Client: My target is large ribosomal subunit protein uL6 from Nitrososphaerota: MSIDRSSLTREIILPEGVSAQFTEDLLTITGPLGSTSKDFRLIRAKLNIDSNKITVESLGSRKKQRATFGTTVAHVHNLIIGVTEGYTYKLKTAFAHFPLTVKAEPGKIVVENFYGERGNRIAKIIGESNVSVKGDQVIISGINIEEVSQTAANLEQSTRIKNKDLRVYLDGIYLFQKGRGKE

My starting minibinder is: GAFNHLSKKDRKIFKKEFIENAEFLREVIYEFEHDEDIDNLDEEERELLPEMKVAYENYMENIVEITAA

Co-folded model of the target and the binder:
Amino acid sequence: MSIDRSSLTREIILPEGVSAQFTEDLLTITGPLGSTSKDFRLIRAKLNIDSNKITVESLGSRKKQRATFGTTVAHVHNLIIGVTEGYTYKLKTAFAHFPLTVKAEPGKIVVENFYGERGNRIAKIIGESNVSVKGDQVIISGINIEEVSQTAANLEQSTRIKNKDLRVYLDGIYLFQKGRGKE
Amino acid sequence: GAFNHLSKKDRKIFKKEFIENAEFLREVIYEFEHDEDIDNLDEEERELLPEMKVAYENYMENIVEITAA
């Protein structure tokens, strides 16, 4: 039996005001902007939590272990940035003839009069993402990058024109800025 | 935004760590994409590869902002 004796370790220092808990494969990070979590059951990450750091470990350095290790480190980094800075994605509305209206409602974003349609287009809001509409922009913010990015993707997809070969495909809602900061 | 909660020292440390892990993760993604066995991924690999790519894409968004600041 060949044992891979290479190991990977990374110590990630928790900034002041940031704490972590890892219980039942759920990593919860708490910081100035609030708390958010990442479920590691599918990745099966090896994490150790101290008062001022998170240690990520792998017992080997084969392709799978390196993938698990690097992905886990990335998730931890993104969570720390989220609870300290937050994430803000901005989308812009565009239309030629049919002024569309975007409304943020509990759990969903409603797009009215898209391309003159009588029915509304709906995008699900993921997690604790906040949605605001300012003029021709939709601003999606939150402390969890996966929630913010997926909410933005849902909105972008909600105005997709399927199986239409029109002369002009201007109408839609398009992500134009990915950034940090809340609101 | 809460980025002001990080000292200049902490931002410098995170920037270095982000860049190092980004390069590490990009190399691993490359290995998966150019493996002769790409069509024969096992169950764990099939689940891990998409997760890894999404994590990397989100991660690169943070690196761009950190290096621009």

Where do they meet?

Consultant: Two binder helices lie along a target helix. Binder F14, F18 and Y59 gather around target H77, while binder acids pair with target K63, K64 and R66. All structures and binding outcomes here are computed, not measured. Each variant is compared with the template, the best design so far.

Client: What does F32R/N58V/A69H do?

Consultant: Predicted affinity decreases sharply. In the template, binder F32 rests against target K63 and A67, binder N58 meets target I145, and binder A69 has no stable partner. The variant cannot be placed reliably, so contacts cannot say which edit hurts.

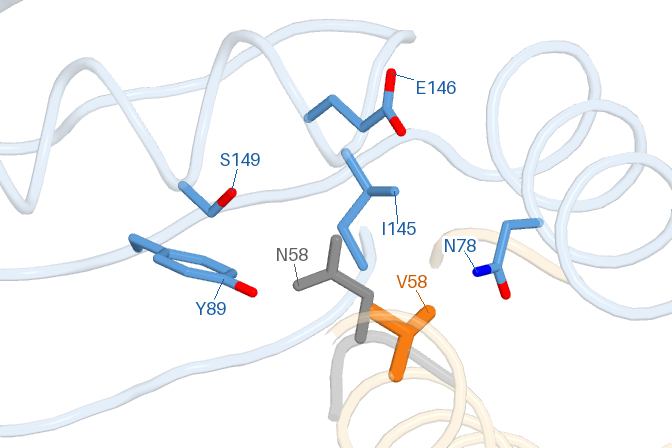
N58V overlaid on the template's pose, with the old side chain gray, the new one orange, and target residues including N78, I145 and E146 blue. Each close-up shows one of several predicted models, with close polar atoms joined by dashes; the text follows the consensus of the predictions, so the two can differ.

Client: And F3Y/E44Q/M52F?

Consultant: It roughly ties in silico. On the binder's second helix, F52 keeps methionine's contact with target A67 and adds T68 and T71. Binder Q44 replaces a salt bridge to target K64 with a hydrogen bond, and position 3 stays peripheral. The template stands.

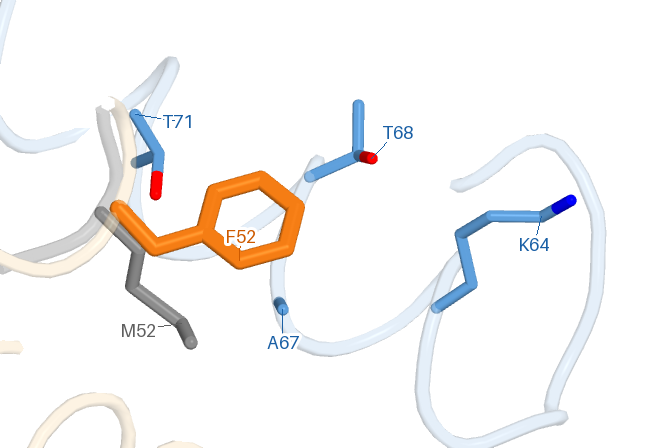
M52F beside target A67, T68 and T71.

Client: What about F3M/E45D/E51R?

Consultant: Predicted affinity is essentially unchanged, so nothing carries forward. Binder R51 gives up glutamate's contacts with target K38, I43 and H75, suggesting these are dispensable. Binder D45 gains a salt bridge to target K64, perhaps offsetting those lost by binder D42 and E44.

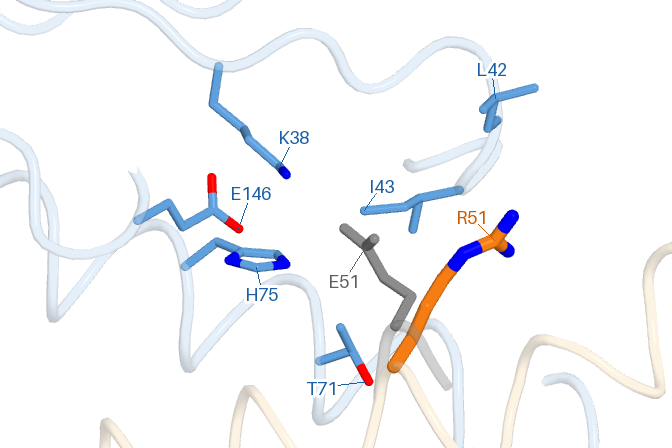
E51R near target K38, L42, I43 and H75.

Client: How does F3E/F24R/N62Y fare?

Consultant: It outperforms the template by a wide margin in silico and replaces it. Binder Y62, on the second helix, trades asparagine's hydrogen bonds to target N78 and Y87 for packing against Y87 and R180. Binder R24 loses phenylalanine's contacts with target R66, F69 and G70 and approaches the like-charged R10. Binder E3 holds nothing steadily. The broad tyrosine ring is a plausible contributor, but no edit is isolated.

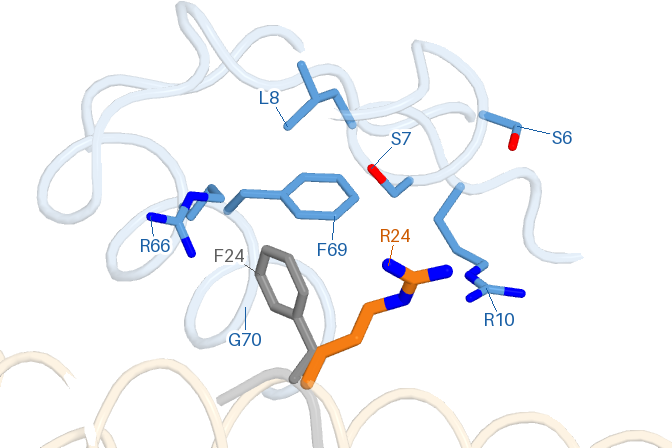
F24R among target R10, R66, F69 and G70.

Client: What happens with E45V/N58E?

Consultant: There is a large decrease in predicted affinity. Binder V45 loses glutamate's contact with target K64. Binder position 58 exchanges its hydrogen bond to target K178 for a backbone hydrogen bond with R180. Either lost lysine contact could matter.

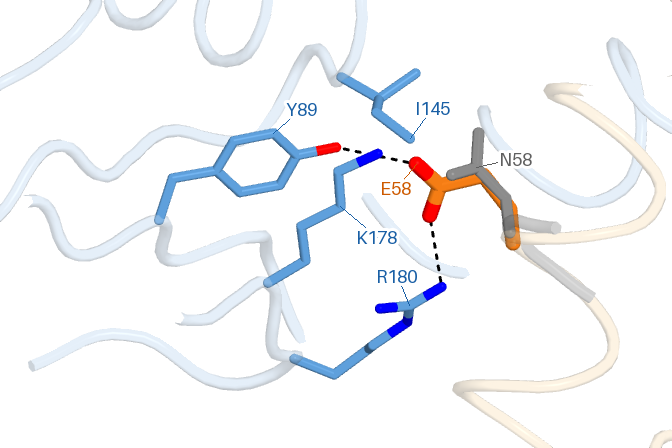
N58E near target I145, K178 and R180.

Client: And E61Q/Y62F?

Consultant: Predicted affinity holds about level, and the template stays. Binder Q61 lies against target K178 as glutamate does. Binder F62 keeps target R180 but loses Y87, so the tyrosine hydroxyl seems unnecessary.

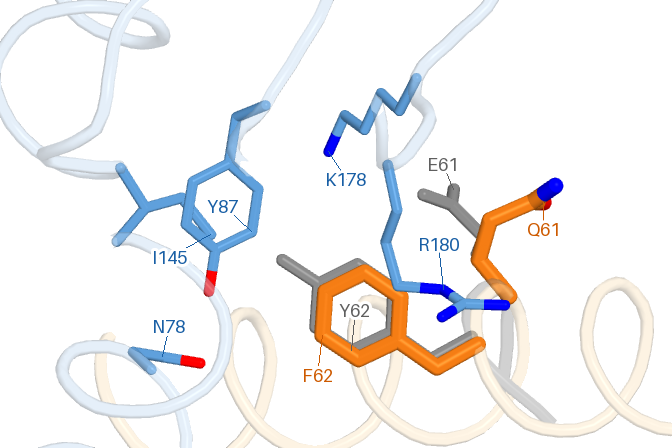
Y62F and E61Q with target Y87, K178 and R180.

Client: What comes of F14W/V28I/D42Q?

Consultant: It underperforms badly in silico. On the binder's first helix, the larger W14 and I28 keep their predecessors' partners, though E17 loses its hydrogen bond to target H77. In the binder's loop, neutral Q42 forfeits the salt bridge to target K64. Crowding, lost charge or both may be responsible.

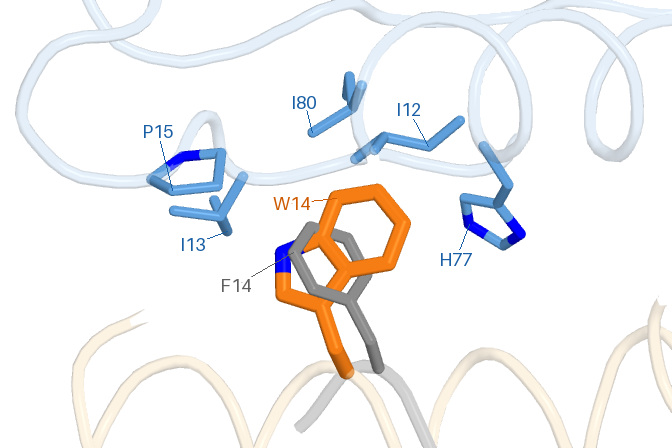
F14W against target I12, P15, H77 and I80.

Client: How about D10E/R24I?

Consultant: The result is about even in silico. The longer binder E10 keeps target P15 and reaches the backbone of E16. Binder I24 removes a positive charge near target R10 and touches F69. Both look helpful, so the contacts don't explain the tie. Neither edit is kept.

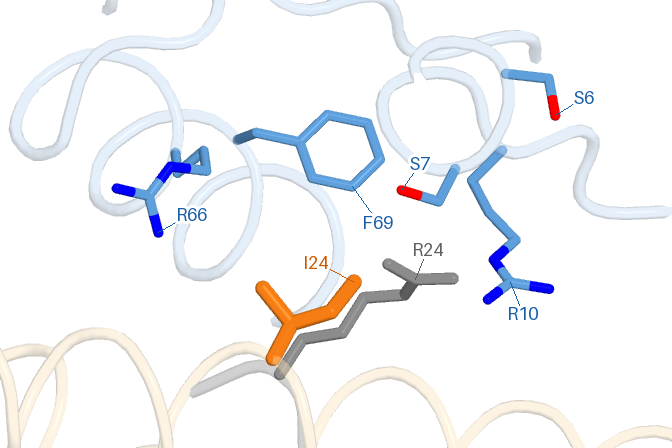
R24I near target R10, R66 and F69.

Client: And F18M/E44P/Y59L?

Consultant: Predicted affinity decreases steeply. Binder L59 still touches target A74 but cannot make tyrosine's hydrogen bonds to the A74 backbone and H77. Binder P44 loses the salt bridge to target K64 and may disturb its own helix. Binder M18 retains target H77 and I81, making it the least obvious suspect.

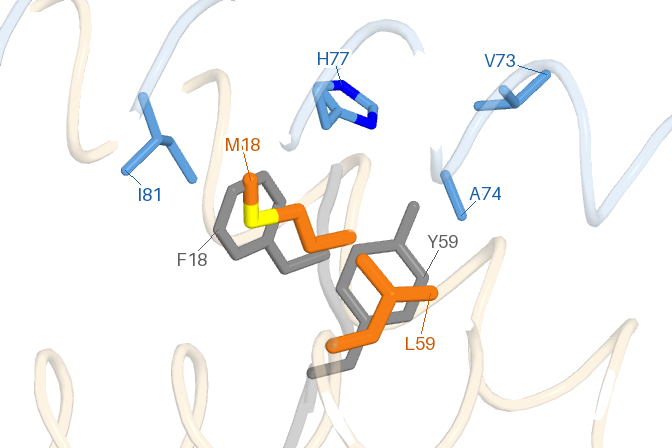
Y59L and F18M beside target A74, H77 and I81.

Client: What does E31Y/D42L/E45L give?

Consultant: This variant greatly underperforms in silico and has no trustworthy placement. In the template, binder E31 pairs with target R66, while binder D42 and E45 engage target K64. Removing these acids together probably costs attraction to that basic patch.

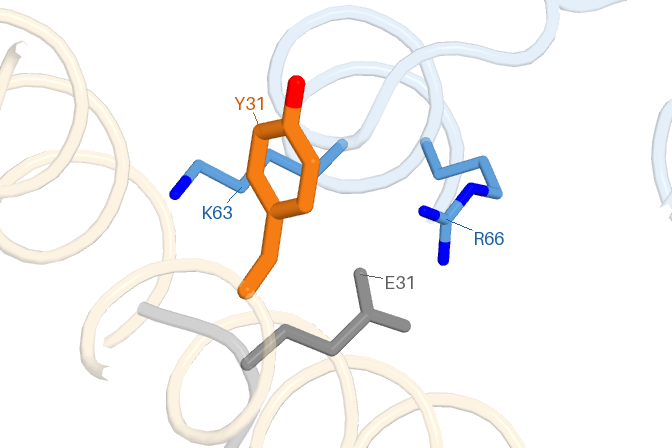
E31Y overlaid on the template's pose, near target K63 and R66.

Client: What about H5Y/N58L?

Consultant: Predicted affinity decreases. Binder L58 swaps the hydrogen bond to target K178 for packing against I145 and E146. In the binder's opening loop, Y5 leaves target P32 and L33 for E85 and a backbone hydrogen bond with T84. Binder F14 also slips off target H77, so the cost may extend beyond the edited positions.

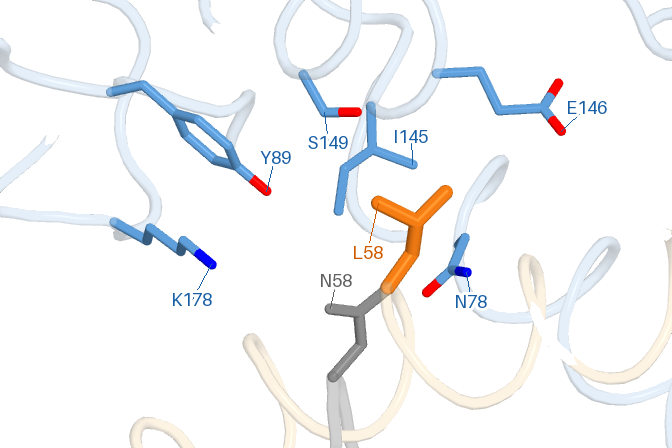
N58L near target I145, E146 and K178.

Client: And E3F/R24V?

Consultant: Predicted affinity increases, and this becomes the template. Binder F3 settles against target I81 and E85, where glutamate has no lasting contact. Binder V24 only grazes the surface but removes the positive charge beside target R10. Binder E17 also gains contacts with target I12 and I13. Added burial and reduced repulsion may both help.

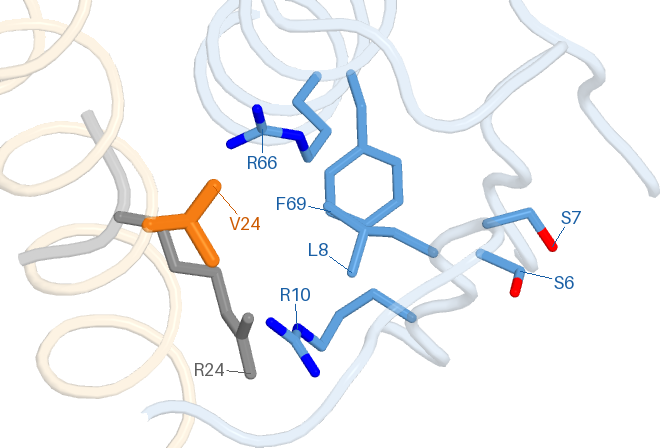
R24V among target L8, R10, R66 and F69.

Client: How does I13V/F32W/E44L compare?

Consultant: It underperforms heavily in silico, and the binder shifts. Its shorter V13 no longer reaches target I13, and its bulkier W32 moves from target K63 and A67 to K64. Binder L44 touches target L42 in place of glutamate's salt bridges to R44 and K64. The shift makes blame hard to assign.

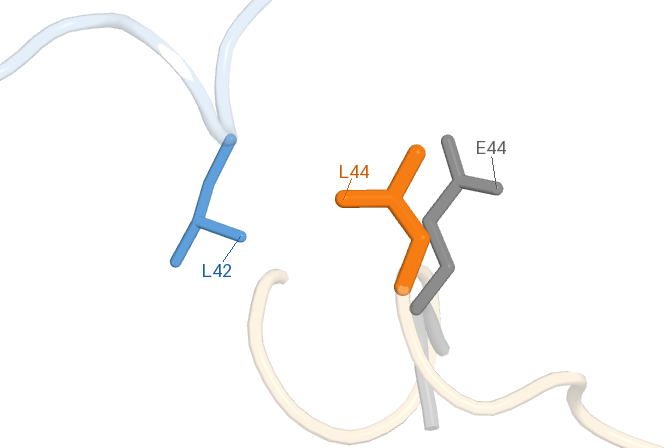
E44L beside target L42, with the template overlaid on the variant's pose.

Client: What happens with A2G/V24F/Y62S?

Consultant: Predicted affinity decreases greatly. Binder S62 loses tyrosine's hydrogen bond to target N78 and its packing against I81 and R180. Binder F24 regains target R66, F69 and G70. Binder position 2 stays marginal, but neighbouring F3 loses its contacts. Serine may be too small, though the other edits could share the cost.

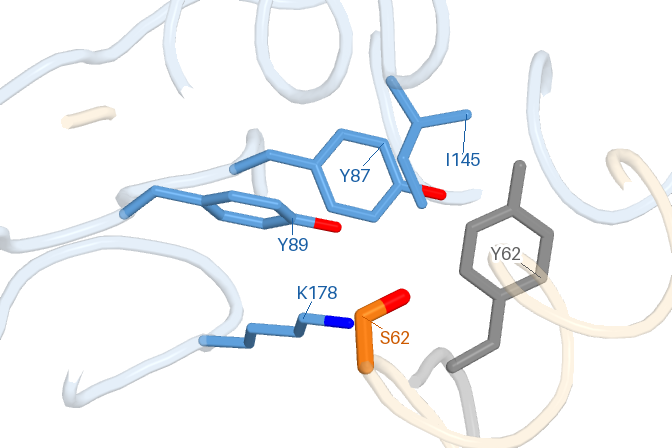
Y62S near target Y87, I145 and K178, with the template overlaid on the variant's pose.

Client: And N4S/E44D/Y62R?

Consultant: It performs much like the template in silico and is not adopted. Binder R62 preserves tyrosine's contacts with target N78 and I81 despite the like charge of nearby R180, so a long side chain can apparently stand in for a ring. Binder D44 keeps the salt bridge to target K64 but not R44. Binder S4 loses only a glancing contact with target E85.

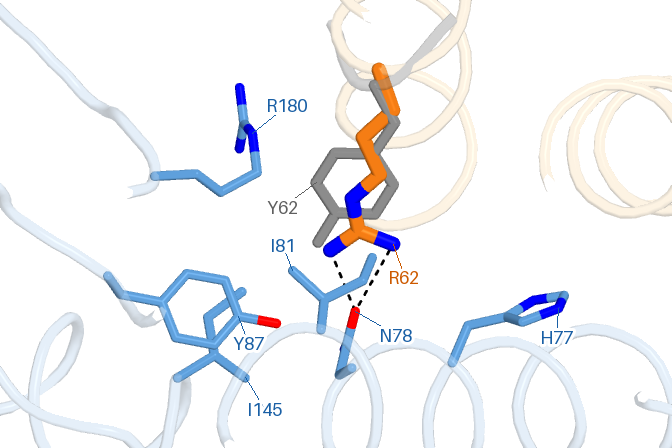
Y62R among target N78, I81 and R180.

Client: Which design is best overall?

Consultant: The template carrying F24V/N62Y, with position 3 back to phenylalanine. It far outperforms the start in silico, with a confidently predicted interface: GAFNHLSKKDRKIFKKEFIENAEVLREVIYEFEHDEDIDNLDEEERELLPEMKVAYENYMEYIVEITAA

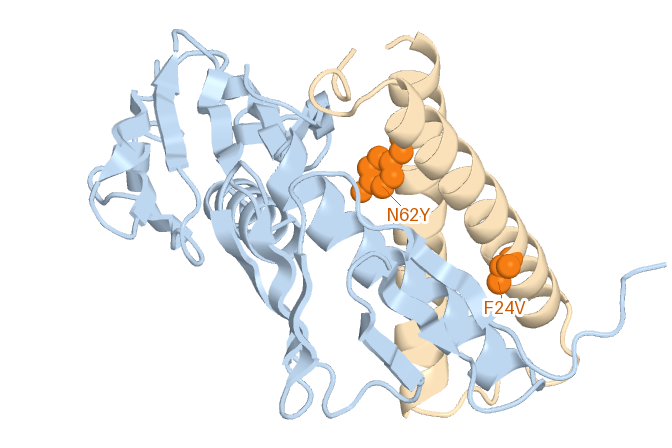
The final complex, with the target pale blue, the binder pale orange, and the F24V and N62Y side chains as orange spheres.

Client: What does this target want from a binder?

Consultant: The predictions favor an aromatic centre flanked by acids, though edits always come in groups, so single-position lessons are inferences. Binder F14, F18 and Y59 cover the target surface around H77, I80 and I81, with Y59 supplying hydrogen bonds, and binder F3 extends that cover.

Binder E31, D35, D42, E44 and E45 complement target K63, K64 and R66. Variants with conservative edits at binder positions 44 or 45 hold level, whereas those putting nonpolar residues there, or removing D42, lose much predicted affinity.

At binder position 62, the predictions favor a large side chain: tyrosine, with phenylalanine or arginine tolerated, rather than serine. They also favor keeping binder N58, since every variant replacing it underperforms in silico. At binder position 24, a small neutral valine appears sufficient. Treat tryptophan at binder positions 14 or 32 and leucine at 59 as edits to avoid, since each appears only in a variant with much lower predicted affinity.